# Fitting a minibinder to a prophage regulatory protein

The binder covers a mostly helical surface of its target, a prophage regulatory protein, where a tryptophan lies among small and positively charged side chains, with loops alongside.

Target sequence: MSQLTTPTTQFTDRLVREAERAKITAVSRTSAWALEKKGLFPKRRKLHADSDRVCWLLSELLDFVKSREVINMERTQ

Starting binder, 85 residues: SVAEDIRILTELLNLIEAQVEDFVNNGEEITEDDFDDIIAGALMVMESGMSPAEFRRARRIARALRGPLKRTIRRLIRRFKRARQ

This is the structural model for those sequences.
Amino acid sequence: MSQLTTPTTQFTDRLVREAERAKITAVSRTSAWALEKKGLFPKRRKLHADSDRVCWLLSELLDFVKSREVINMERTQ
Amino acid sequence: SVAEDIRILTELLNLIEAQVEDFVNNGEEITEDDFDDIIAGALMVMESGMSPAEFRRARRIARALRGPLKRTIRRLIRRFKRARQ
């Protein structure tokens, strides 16, 4: 609770691992890999310098979610 | 042409290898259920550099060679796991 009284930017960022990343973005592991290779997905980070484990910043995943193109439902015949 | 098919297969194999290497090096478990998705991920990367006709041909090659591609994925997983020891 004390952490909530000293916010730096009005949100709390955190590290997110693969299983949760897939749930947040609705993007499969292989699609995330392909999109990242194309420059269209948040880049992975090492969990720590000597780790094999990868993670993402929550804020970057949320930015990806918010930036999805809105589909125009109106059509001209 | 044979030359076009060899180029497509080579690029497909290179991307499959890069993907498997990445997953193994990042400590991710790869199971048989992932293999079709791994092939699809490689095709997704290739698509942006191809015409629709070229991409249809790439998809046909991948479908025709699905079995051999899966065997290659198995070998790659073993190779990269050994390299990490």
């Amino acid at each position: 609770m004390s952490q909530l009284t000293t916010p730096t930017t009005q949100f709390t960022d955190r590290l997110v691992r693969e299983a949760e990343r897939a749930k947040i973005t609705a993007v499969s592991r292989t699609s995330a890999w392909a999109l990242e290779k194309k420059g269209l997905f948040p880049k992975r980070r090492k969990l720590h310098a000597d780790s094999d484990r990868v993670c993402w910043l929550l804020s970057e995943l949320l930015d990806f979610v918010k930036s999805r193109e809105v589909i125009n439902m109106e059509r001209t015949q | 042409s044979v030359a076009e098919d060899i180029r497509i297969l080579t690029e497909l194999l290179n991307l499959i290898e890069a993907q498997v290497e990445d997953f193994v090096n990042n400590g991710e478990e790869i199971t048989e259920d992932d293999f079709d998705d791994i092939i699809a991920g490689a095709l997704m990367v290739m698509e942006s550099g191809m015409s629709p006709a070229e991409f249809r041909r790439a998809r046909r090659i991948a479908r025709a060679l699905r079995g051999p591609l899966k065997r290659t994925i198995r070998r790659l997983i073993r190779r990269f796991k050994r390299a990490r020891q």

Every structure and effect on binding here is a computed estimate, and none has been measured.

At the start, binder helix 1 lies against target W33 and reaches target V54. The following loop meets target R29, helix 2 runs from there to target K37, and helix 3 pairs with target D52. Each mutant alters the binder and is compared with the current lead, the best design so far.

## Around the target's tryptophan

If you try N26Y with V45E, what do you anticipate for binding?

Result: A large predicted decline. N26 in helix 1 rests against target V54, and V45 in helix 2 against target W33, A34 and K37, but the mutant cannot be placed reliably. Burying glutamate's charge may be costly, though either mutation could be responsible.

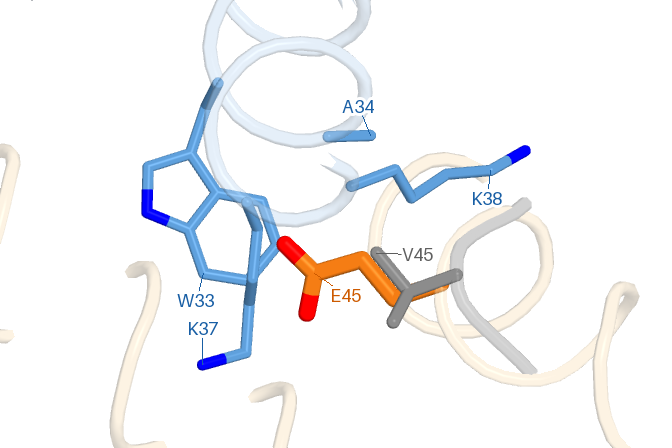
V45E laid onto the earlier pose near target W33, A34, K37 and K38, with the old side chain gray, the new one orange and target residues blue. Dashes in these pictures mark polar contacts in a single prediction; some don't hold up in repeat predictions, and the text doesn't count them.

How do Q19K and F23Y together affect affinity?

Result: Predicted affinity falls sharply. Both original helix 1 residues lean on target W33, and F23 also meets target R29 and T30. No convincing bound arrangement emerges for the mutant. The added charge, the added hydroxyl or both may suit this patch poorly.

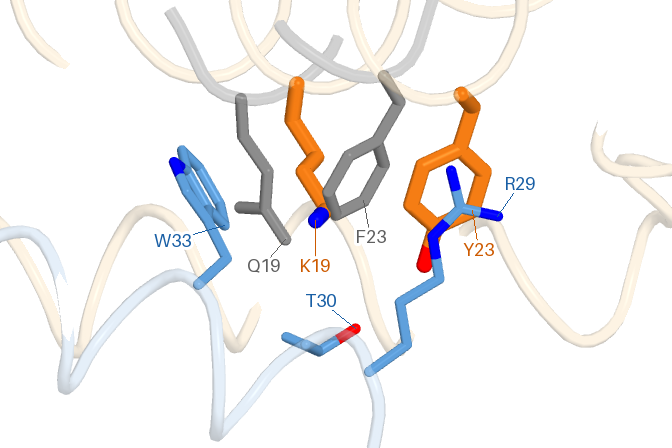
Q19K and F23Y beside target R29, T30 and W33.

Is A18G an upgrade or a downgrade for binding?

Result: A predicted upgrade, and A18G joins the current lead. This helix 1 position only grazes target W33 before and after. Elsewhere, binder N26 gains backbone hydrogen bonds with target R53 and V54, while binder R84 nears the similarly charged target R53. Removing the methyl group may let the helix settle differently.

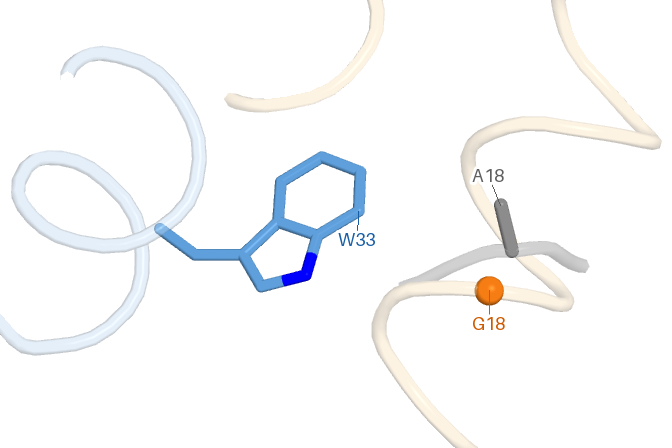
A18G next to target W33.

## Beside the target's basic side chains

What would you expect from S48A?

Result: A decline in predicted binding. Serine and alanine at this helix 2 position both make only glancing contact with target K38. The contacts offer no explanation, though a polar group may be preferable beside lysine.

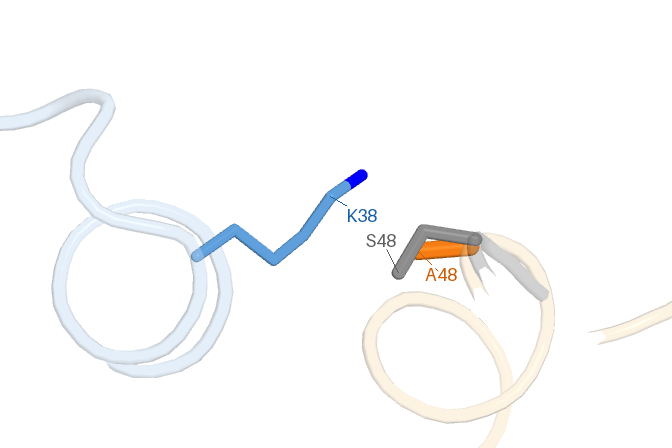
S48A near target K38.

What does I30L do to affinity?

Result: Computed affinity decreases. Either loop residue just brushes target R29, and binder R84 moves away from target R53. Neither observation clearly accounts for the loss.

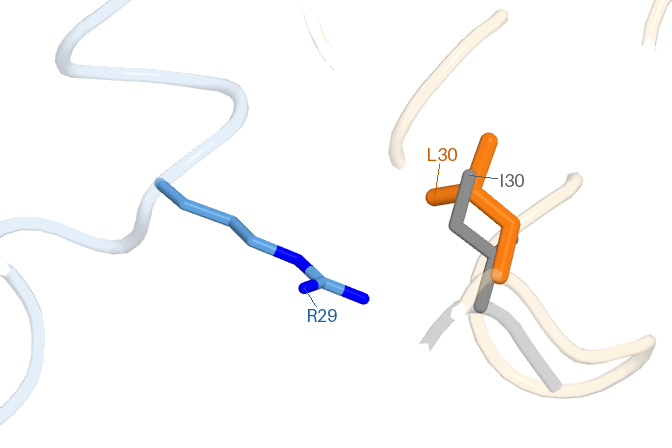
I30L beside target R29.

Does D34Q move binding up or down?

Result: Far down, in the prediction. D34 in helix 2 forms a salt bridge with target R29, whereas glutamine holds no lasting contact. The arginine seems to need a charged partner here, which a neutral amide cannot supply.

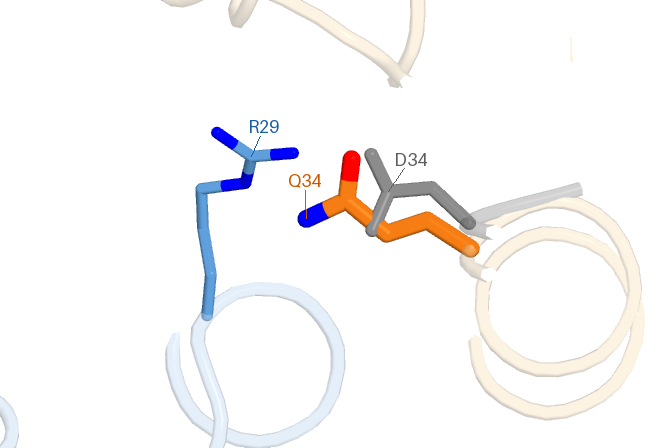
D34Q with target R29.

## The end of helix 1 and the adjoining loop

If you make N26D, what happens to binding?

Result: A steep predicted decline. Asparagine's backbone hydrogen bonds with target R53 and V54 give way to simple contact with V54. Aspartate lacks the amide's hydrogen bond donor and brings negative charge near target E18 and D52, either of which might hurt.

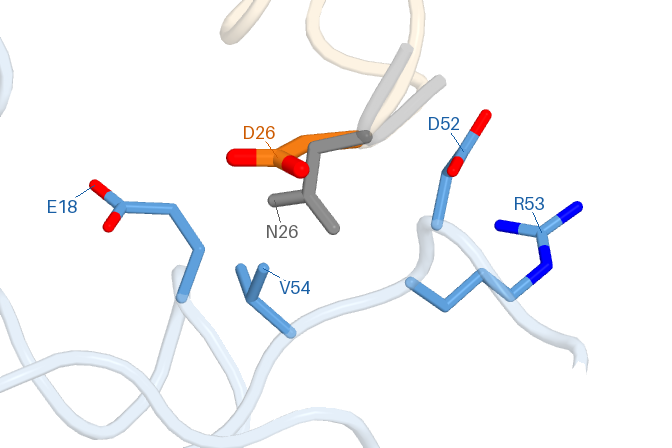
N26D among target E18, D52, R53 and V54.

How does affinity respond to E28D with E29D?

Result: Modelled affinity drops greatly. Binder position 28 still touches target R29 but loses its salt bridge, along with its closeness to the acidic target E18. Position 29 keeps its backbone hydrogen bond to target R29. Shorter reach at 28 is a plausible cause, though the mutations are not tested separately.

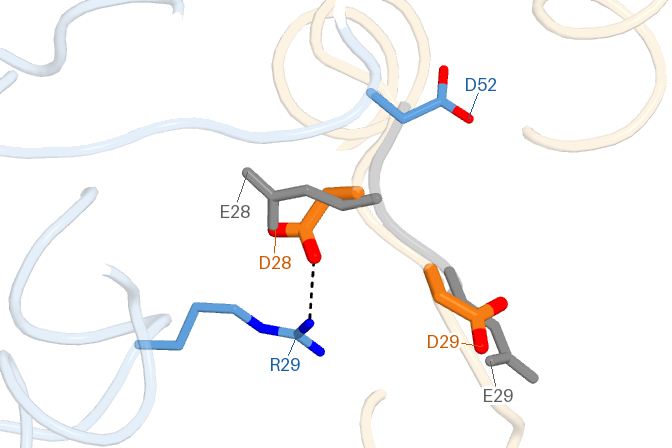
E28D and E29D near target R29 and D52, with the old binder laid onto the new pose.

Is the N26Q mutant an upgrade or a downgrade?

Result: Neither, as predicted binding is about the same, and the current lead keeps N26. Glutamine, like aspartate, trades the hydrogen bonds for contact with target V54. Those bonds therefore look dispensable, and charge becomes the likelier problem with N26D.

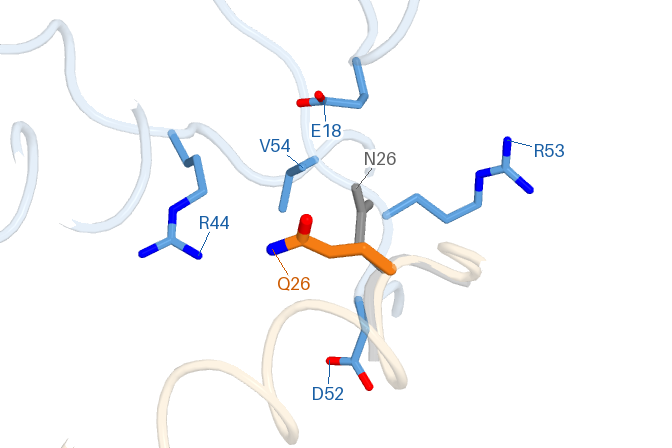
N26Q among target E18, R44, D52, R53 and V54.

## Helix 2 and its neighbours

What outcome do you anticipate for D37L?

Result: A large decline in predicted binding. Binder D37 sits against target T30, while the leucine mutant has no dependable position on the target. A bulkier, nonpolar side chain may fit badly beside the threonine hydroxyl.

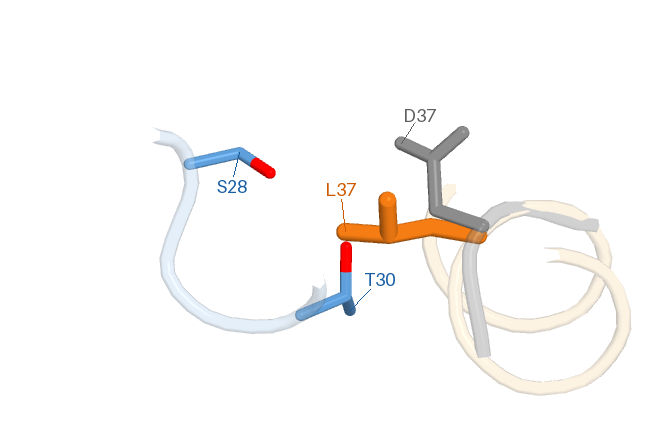
D37L laid onto the earlier pose beside target S28 and T30.

What is the effect of I38T plus G41I on affinity?

Result: Expected affinity decreases sharply. In helix 2, I38 skims target T30, and G41 skims target T30 and A34. The mutant complex is too uncertain to interpret. Isoleucine may crowd a space that glycine leaves open, but I38T could also contribute.

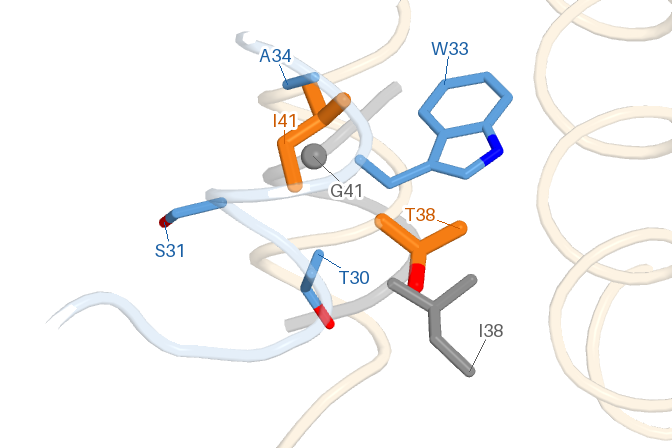
I38T and G41I facing target T30, S31, W33 and A34.

Is I30V with S48D a step up or down?

Result: A step up in predicted binding, and both mutations enter the current lead. Valine in the loop, like isoleucine, hardly meets target R29. D48 turns a marginal contact with target K38 into close packing and a salt bridge. That charge pairing plausibly helps, although neither mutation is tested alone.

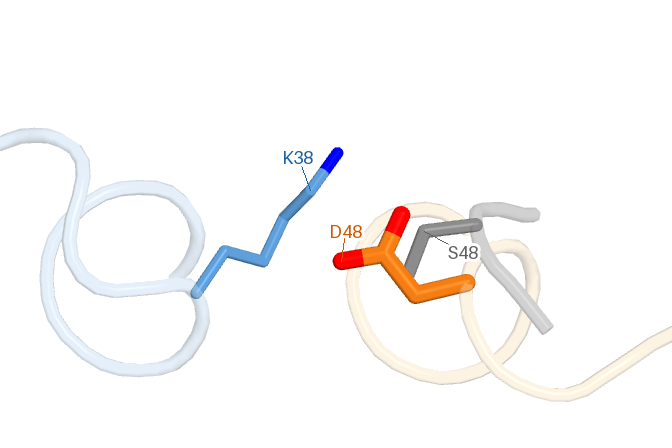
S48D beside target K38.

## Across helices 1 and 2

If you combine N25R and I38F, what do you expect?

Result: A large predicted decline. N25 in helix 1 lies against target D52 and hydrogen bonds to it, whereas arginine scarcely reaches it despite the opposite charge. F38 makes fuller contact with target T30, and binder M44 gains target L35. However, binder L15 leaves target W33 and binder N26 loses its hydrogen bonds, suggesting that the larger side chains displace helix 1.

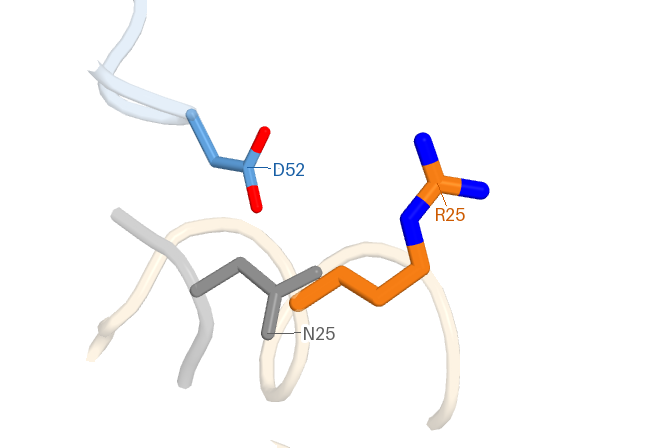
N25R next to target D52.

How do D34E and D37S together change affinity?

Result: Predicted affinity decreases. E34 preserves the salt bridge to target R29, and S37 still meets target T30. Binder E28 no longer nestles against target R29 and moves away from target E18. A subtle shift around the arginine may be responsible, but it cannot be assigned to either mutation.

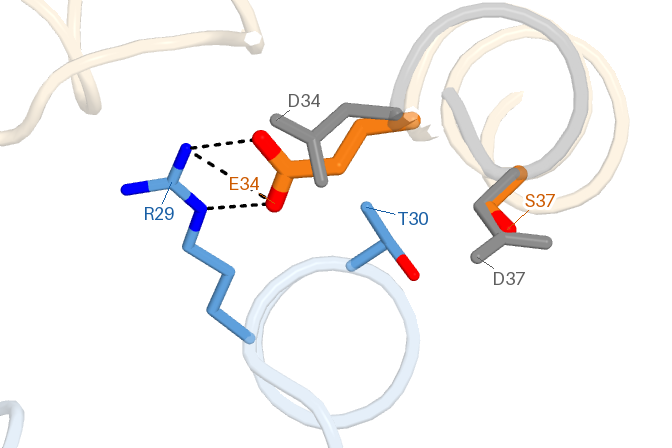
D34E and D37S with target R29 and T30.

Is Q19V with M44S an upgrade or a downgrade?

Result: A major predicted downgrade. V19 keeps contact with target W33, but S44 only brushes target A34 and K38, where methionine rests firmly on A34. Binder N25 loses its packing against target D52, and binder N26 its hydrogen bonds. Together, the shorter side chains may leave the interface underfilled.

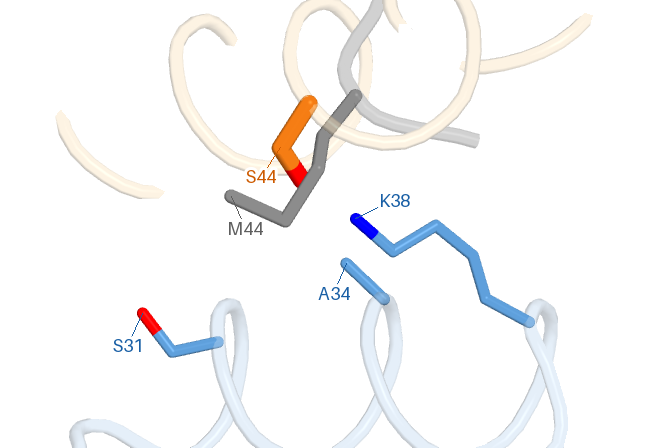
M44S near target S31, A34 and K38.

What would you anticipate from Q19M?

Result: An improvement in predicted binding, and this mutant becomes the current lead. Glutamine contacts target W33, while methionine reaches both target W33 and T30. Its flexible, nonpolar chain probably fills this space better, even though binder V45 loses contact with the tryptophan.

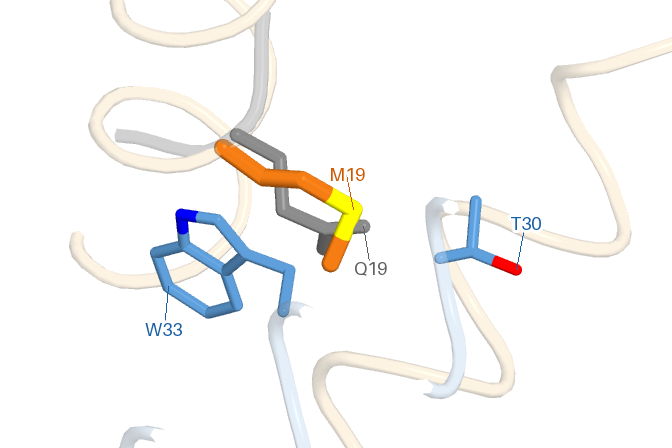
Q19M beside target T30 and W33.

## What this target wants

The best design carries A18G, Q19M, I30V and S48D. It is predicted to bind far better than the start, with a confidently modelled interface.

Final binder: SVAEDIRILTELLNLIEGMVEDFVNNGEEVTEDDFDDIIAGALMVMEDGMSPAEFRRARRIARALRGPLKRTIRRLIRRFKRARQ

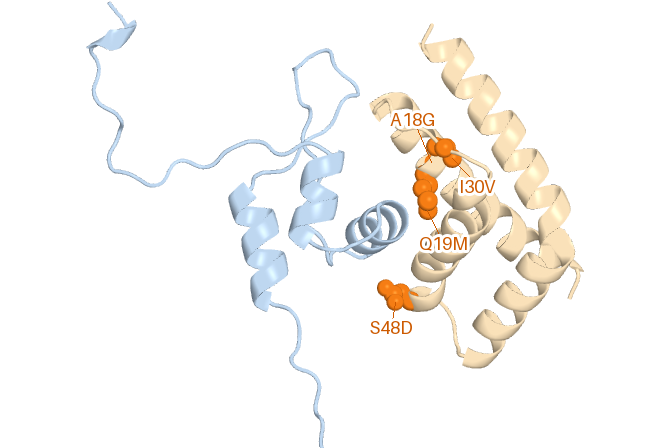
The final complex, with the target pale blue, the binder pale orange and side chains that differ from the start as orange spheres.

The predictions favor nonpolar cover over target T30 and W33 from binder M19 and F23, with binder L15 also on the tryptophan and binder M44 and V45 over target A34. Around this patch they favor acids facing the target's bases: binder D22 with target R44, binder E28 and D34 with target R29, and binder D48 with target K38.

Elsewhere on the binder, they favor glycine at 18, a neutral amide at 26, and retaining N25 and D37. Mutations to avoid include a neutral amide at 34, aspartate at 26, leucine at 30 or 37, and alanine at 48. Paired mutations also caution, less certainly, against added bulk at 38 or 41, a short side chain at 44, charge at 19 or 45, and altered lengths for the acids around target R29.